# Fitting a helical minibinder to a HypC-family chaperone

A binder for this site has to cover exposed hydrophobic side chains while accommodating the charges and backbone polar groups that lie among them. Burying a leucine is generally favorable, but stripping water from an unpartnered polar group is costly. The target is a HypC/HybG/HupF family hydrogenase formation chaperone from Pseudomonadota.

Target sequence: MCVATPVQVVESQEVMSLCRGRNGDESVNMLLIGQQPVGTWVLSFLGWAREVIDEQRAKEIDLALDGLQQIMDGADAIDVAYHFPGLGQTAVEVGP

Starting binder: GKKKKKYDKKKFKKIVSKIIKKFEKEDKKMFKEHKEELKEMDEIKEKSLKGELDKEEAEEAKKKLKELFEKNEEMQLRLIREIAREVKEAQQ

Modelled complex:
Amino acid sequence: MCVATPVQVVESQEVMSLCRGRNGDESVNMLLIGQQPVGTWVLSFLGWAREVIDEQRAKEIDLALDGLQQIMDGADAIDVAYHFPGLGQTAVEVGP
Amino acid sequence: GKKKKKYDKKKFKKIVSKIIKKFEKEDKKMFKEHKEELKEMDEIKEKSLKGELDKEEAEEAKKKLKELFEKNEEMQLRLIREIAREVKEAQQ
Repeated sequence: MCVATPVQVVESQEVMSLCRGRNGDESVNMLLIGQQPVGTWVLSFLGWAREVIDEQRAKEIDLALDGLQQIMDGADAIDVAYHFPGLGQTAVEVGP
Repeated sequence: GKKKKKYDKKKFKKIVSKIIKKFEKEDKKMFKEHKEELKEMDEIKEKSLKGELDKEEAEEAKKKLKELFEKNEEMQLRLIREIAREVKEAQQ
């Protein structure tokens, strides 16, 4: 299953920037959003930067992905408020 | 710690496994339906690395990739939402 993951720019280049995230370093194509300065967080999908995100959002997504991984690894319980703070509250319903 | 291990672990894992398999099927279908776009994506990446992608090609590439990425975003949000719902219900 392919999911977008947060990565942080560590070497900024015009097209392919080196980024660092939960799965290590990867070369990310910046064509869709333009070149970003070092330290910028982006969502990477299939090696492409899909959008710029702030650090808080990156942490939230990584926490959700960590929670998902723990569940898939057979965890009996996880801290829902810790792993899904925004999604557990508002994302449970489609509307508000 | 609000609630402890009070949910049926076997039933919970079965439900989560069904959700994961559902999204894996959707993911596979999306990549199958967009096989040519994904191939073009690799070609566009290669051209951009060589500096051979002109402005018009770049804009066309952005347009073609936008639909795929929007579908992925919707699928990922639904996956996370469905999993979070099941976890919250199982642990209440």

Every structure and outcome here comes from computation, and nothing has been measured.

The 92-residue binder meets the target with two helices and adjoining loops. Each mutant is compared with the template, the best design so far, and its substitutions are carried forward only if it improves on that design.

## L65→K

Binder L65, in helix 2, rests against target W48. With lysine here, the modelled interaction gets weaker. K65 still reaches the tryptophan, but it probably pays for bringing a charge to a surface that leucine covers with hydrocarbon alone.

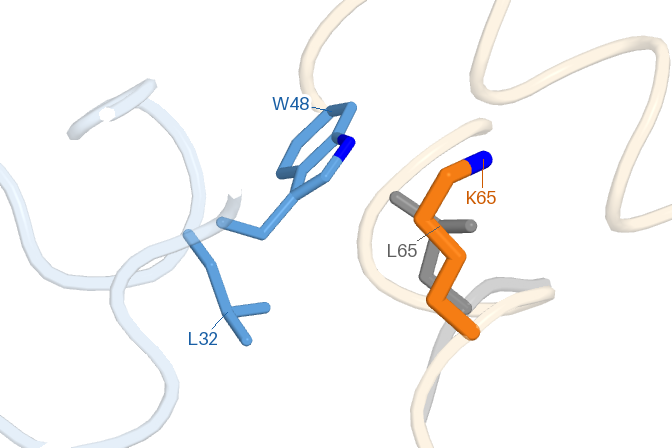
L65→K beside target L32 and W48, with the old side chain in gray, the new one in orange and target residues in blue. Here and below, any dashes link polar atoms that lie close in one sampled model; the text follows the consensus of the predictions, so the two can differ.

## Q91→F

At the end of helix 2, binder Q91 hydrogen-bonds to the backbone of target I78. Phenylalanine is disfavored by the calculation. The ring finds target V80 but cannot make the hydrogen bond, and binder Y7 loses its bonds to the backbone of target D76 and A77. The added packing apparently does not repay these losses.

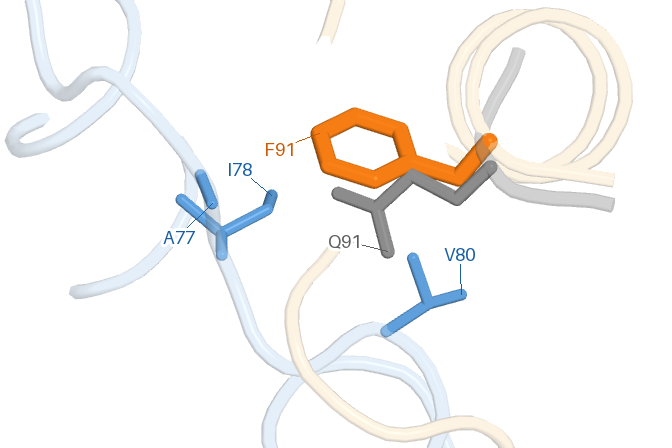
Q91→F with target A77, I78 and V80.

## V87→M

Binder V87, in helix 2, sits among target I71, I78 and V80. Methionine weakens the modelled interaction. It keeps I78 and V80 but gives up I71, while binder Y7 parts from target A77. The longer side chain may fit poorly against this target loop.

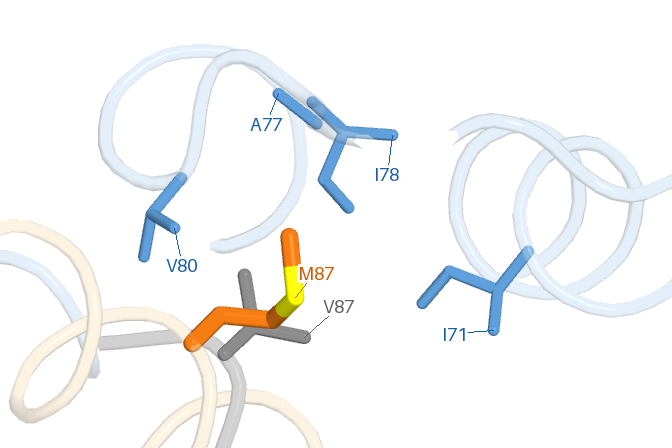
V87→M with target I71, A77, I78 and V80.

## L38→A

Binder L38, in helix 1, only grazes target L46. The calculation disfavors trimming it to alanine. A38 has no lasting target contact, and the distant binder Y7 loses bonds to target D76 and A77. So faint an original contact hardly explains the result, though leucine may help support the binder's own fold.

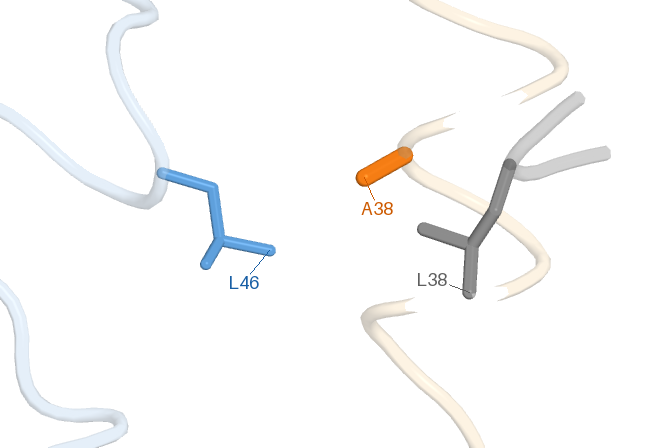
L38→A beside target L46.

## E24→V

Binder E24, in helix 1, lies against target M1. When it becomes valine, the modelled interaction gets weaker. V24 makes no consistent contact, and binder Y7 again loses hydrogen bonds. Valine is more hydrophobic, but it probably lacks the reach that lets glutamate touch the methionine.

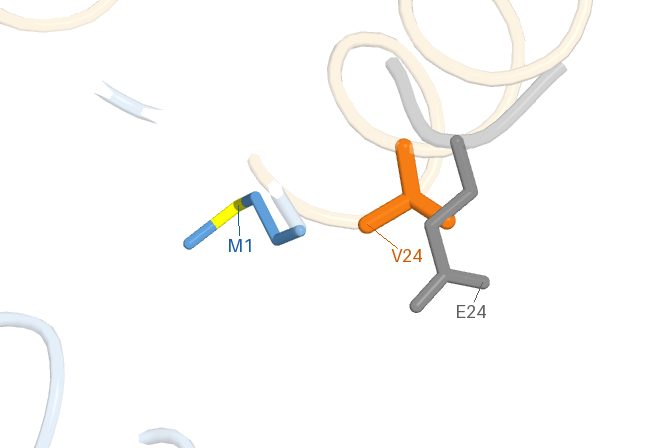
E24→V beside target M1.

## K62→M

In helix 2, binder K62 leans on target L31 and L32. Methionine leaves the modelled interaction essentially unchanged, so lysine stays. M62 touches both leucines, suggesting that a long, flexible side chain serves here with or without a charge.

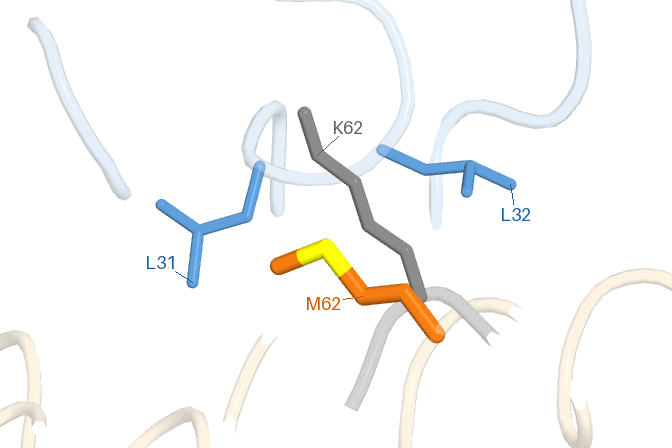
K62→M with target L31 and L32.

## E73→D

Binder E73, in helix 2, touches target R50 and lies near the similarly charged target E51. The calculation is indifferent to aspartate, and the template keeps glutamate. D73 forms a salt bridge with R50 but remains close to E51, whose repulsion may limit the benefit.

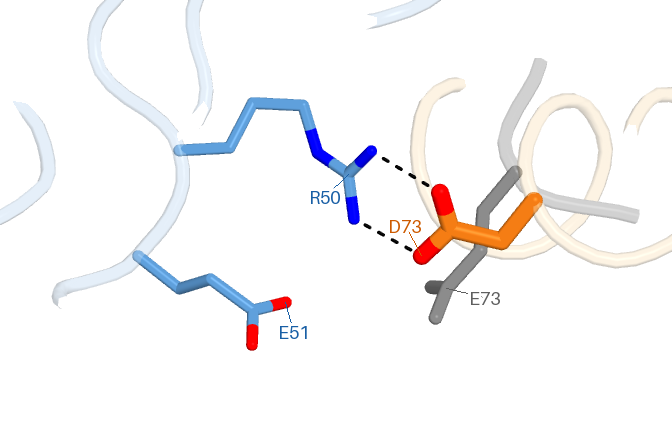
E73→D with target R50 and E51.

## V87→D

This mutant puts a carboxylate where binder V87 meets target I71, I78 and V80. The modelled interaction gets stronger, and the mutant becomes the template.

D87 retains only V80, while binder F12 gains target D76, A77 and I78. Aspartate may leave room for the target loop to settle against that ring. Binder Y7 loses its bonds to the backbone of D76 and A77 here too, so their loss alone is a doubtful explanation for the earlier setbacks.

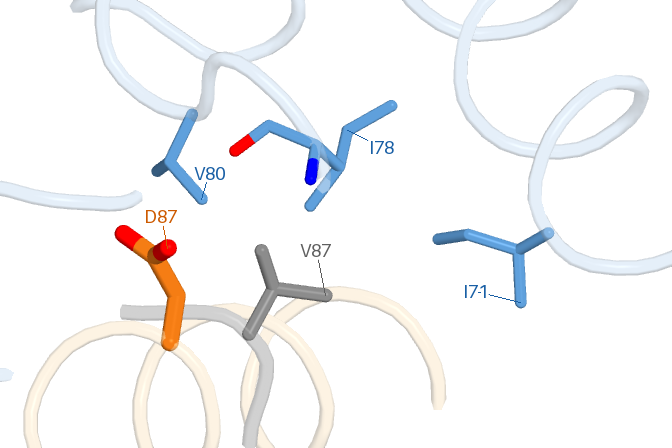
V87→D with target I71, I78 and V80.

## V16→T

Binder V16, in helix 1, contacts target I71, and threonine exchanges one of its methyl groups for a hydroxyl. The substitution is favored by the calculation and joins the template. T16 only brushes target I71 and A75, but binder K13 now meets target G74. The benefit may come from a small shift in how the helix sits against the loop.

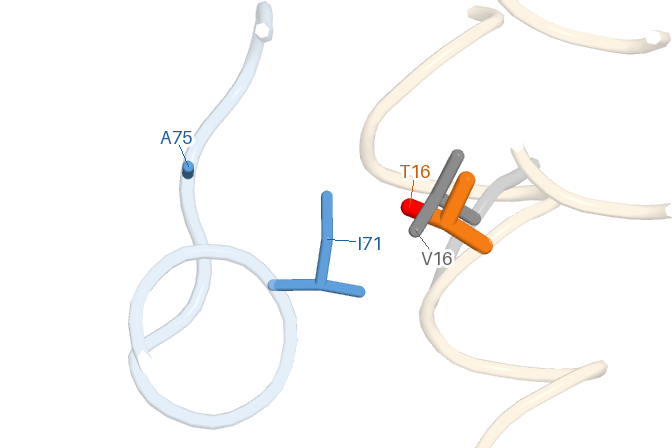
V16→T with target I71 and A75.

## Y7→N

Binder Y7, in the loop before helix 1, now rests on target A77. With asparagine, the modelled interaction gets much weaker. N7 has no stable target contact, binder K9 leaves target D76, and binder F12 leaves target I71. The large tyrosine seems to hold this whole end of the interface in position.

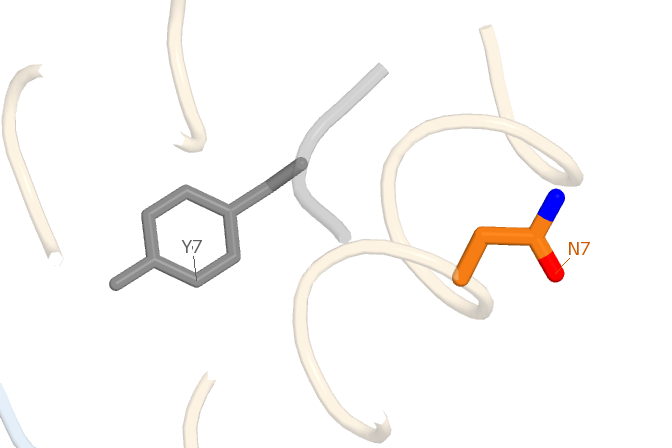
Y7→N, with the old binder overlaid on the new pose and no target residue near enough to draw.

## F69→L/I83→N

Both positions lie in binder helix 2, where F69 covers target L32, F45 and R50, and I83 touches target I71. The pair is strongly disfavored by the calculation. The binder can no longer be placed reliably, so new contacts cannot be read. Shrinking an aromatic residue and making an aliphatic one polar plausibly damages two separate patches, but neither substitution can be blamed individually.

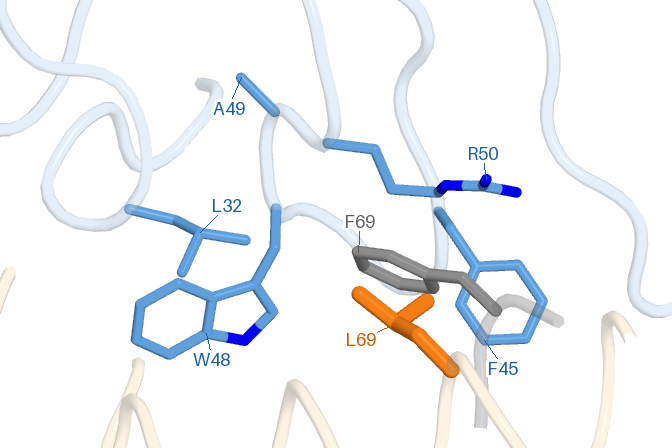
F69→L with target L32, F45, W48, A49 and R50.

## L68→Y/Q76→L

In helix 2, binder L68 touches target F45 and binder Q76 touches target V3. Together the substitutions strengthen the modelled interaction, and both are carried forward.

Y68 spans target F45 and L46, while L76 keeps V3. Elsewhere, binder K62 gains a hydrogen bond to the backbone of target L31, and binder K45 and M75 reach target N29 and M1, respectively. Broader aromatic coverage and a nonpolar partner for valine could each help, but their contributions cannot be separated.

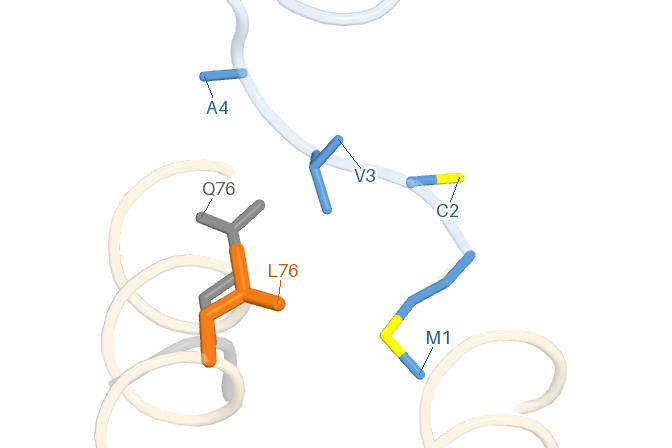
Q76→L with target M1, C2, V3 and A4.

## K4→S

Binder K4, in the opening loop, has no persistent contact with the target. Serine makes no appreciable difference to the calculation and is not adopted. S4 is equally unengaged, and new contacts from binder K3 to target A77 and I78 bring no evident advantage.

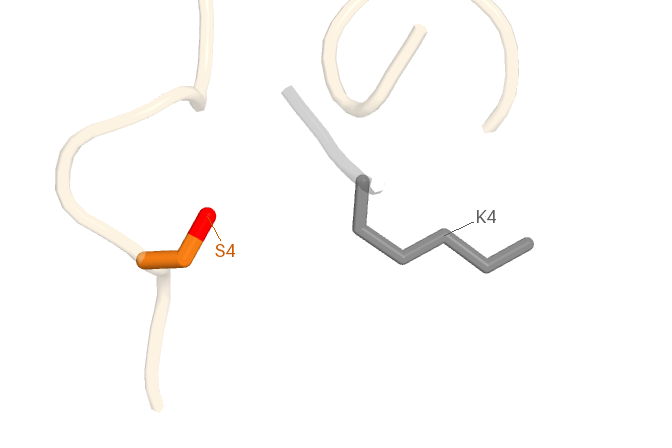
K4→S, with the old binder superimposed on the new pose and no target residue close enough to show.

## F12→Y

Binder F12, in helix 1, nestles among target I71, D76, A77 and I78, and tyrosine adds a hydroxyl to its ring. The modelled interaction becomes far weaker. Y12 keeps only D76, and binder Y7 loses target A77. The site probably offers the hydroxyl neither room nor a suitable partner, displacing the ring from the isoleucines.

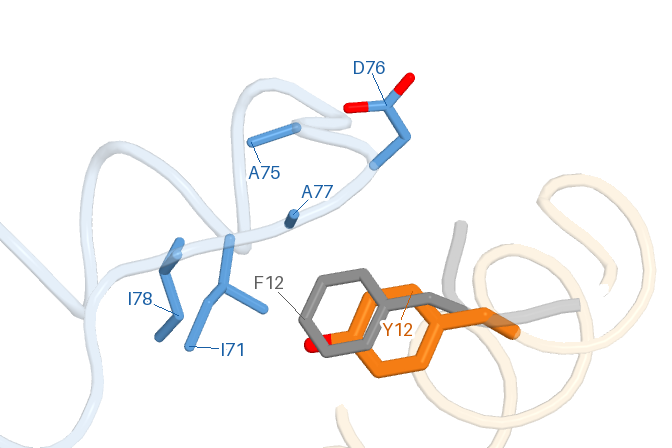
F12→Y with target I71, A75, D76, A77 and I78.

## K9→R

Early in helix 1, binder K9 lies against target D76. The modelled interaction is about the same with arginine, so lysine remains. R9 preserves the contact, consistent with either long, positive side chain suiting this acidic neighbor.

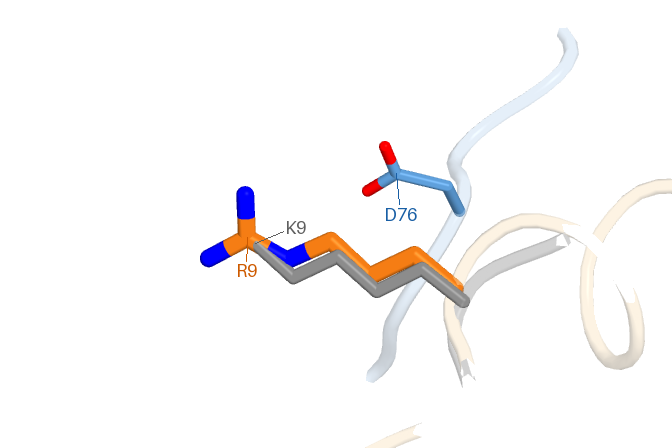
K9→R beside target D76.

## D87→W

Binder D87 touches only target V80 in the template. Replacing it with tryptophan is disfavored by the calculation.

W87 contacts target A77, I78 and V80 and hydrogen-bonds to the I78 backbone. However, binder F12 loses target I71 and A77, and binder K13 loses target G74. As with methionine, bulk here seems to disturb how the target loop meets the binder's N-terminal end. A residue can gain contacts at the expense of the wider interface.

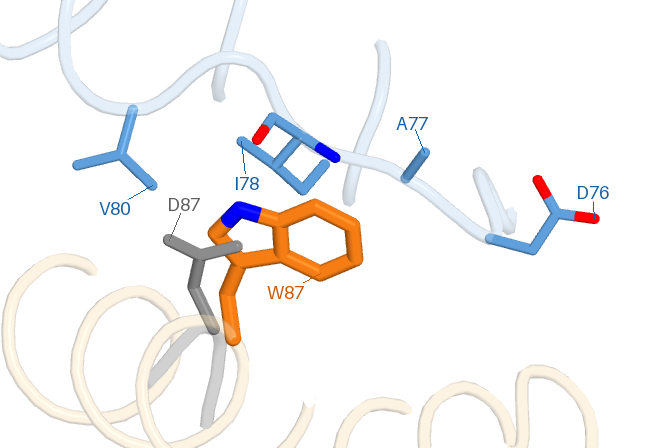
D87→W with target D76, A77, I78 and V80.

## T16→V

Binder T16 lightly touches target I71 and A75, and this mutant restores the original valine. The modelled interaction gets weaker. V16 merely grazes I71, and the losses elsewhere include the contact between binder K13 and target G74. That contact appears with threonine and disappears without it, supporting an indirect role in seating the helix.

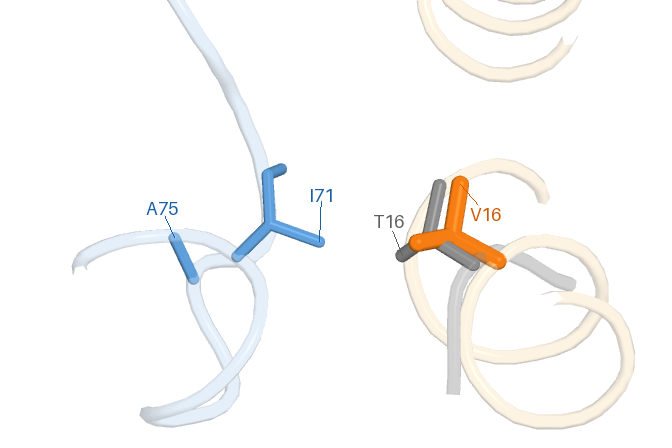
T16→V with target I71 and A75.

## D27→M

In helix 1, binder D27 touches target M1 and C2 and hydrogen-bonds to the C2 backbone. The calculation disfavors methionine. M27 only skims C2, and binder E24 loses target M1. Further along, binder F31 and L38 leave target L46, although binder K45 and S48 gain hydrogen bonds. The aspartate likely fixes the helix against the target's N terminus in a way that methionine cannot.

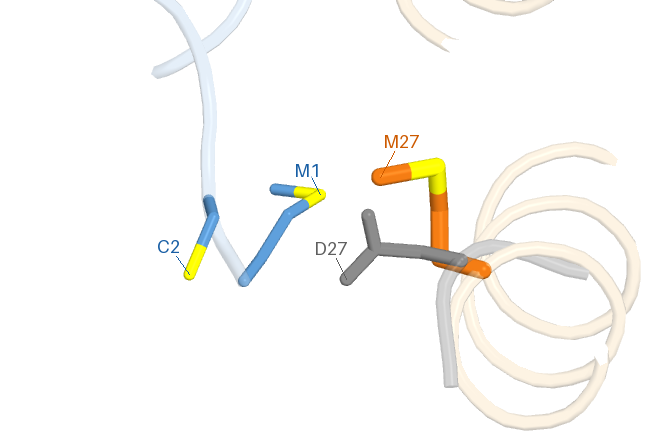
D27→M with target M1 and C2.

## The final design: V16→T/L68→Y/Q76→L/V87→D

The best design overall is the template established by L68→Y/Q76→L, which also carries V87→D and V16→T. Its modelled interaction is much stronger than that of the starting binder, and its interface is predicted with confidence.

Final sequence: GKKKKKYDKKKFKKITSKIIKKFEKEDKKMFKEHKEELKEMDEIKEKSLKGELDKEEAEEAKKKLKEYFEKNEEMLLRLIREIAREDKEAQQ

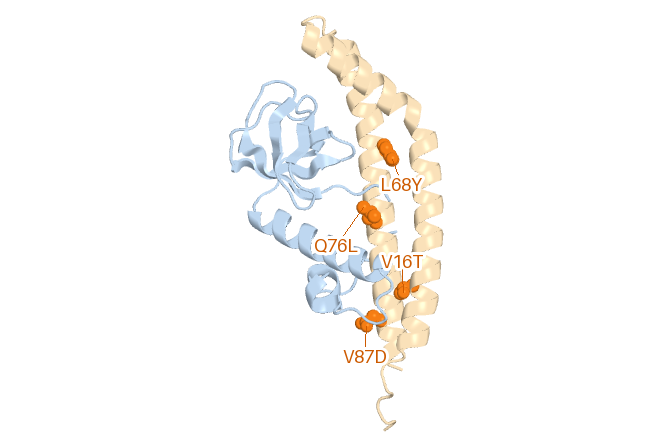
The final complex, with the target in pale blue, the binder in pale orange and side chains that differ from the start as orange spheres.

## What this target wants from a binder

Around target I71 and the loop that follows, the predictions favor binder Y7 and F12, with no hydroxyl on the latter ring. Nearby they prefer small polar residues, threonine at binder position 16 and aspartate at 87, apparently because these let their neighbors engage. They also favor hydrogen bonds to the target backbone, from binder D27 in particular, and prefer glutamine to phenylalanine at binder position 91.

Across target L32, F45, L46 and W48, the favored design presents nonpolar and aromatic side chains at binder L38, L65, Y68 and F69. Binder L76 covers target V3, and binder I83 covers target I71. The evidence for binder positions 68, 69, 76 and 83 comes only from paired substitutions. Binder positions 4, 9, 62 and 73 each tolerate the one alternative tried.

On the binder, the predictions argue against bulk at 87, lysine at 65, shorter side chains at 7, 24 or 38, and trading a backbone hydrogen bond for hydrophobic surface. They favor a new contact only when it is worth what it displaces elsewhere.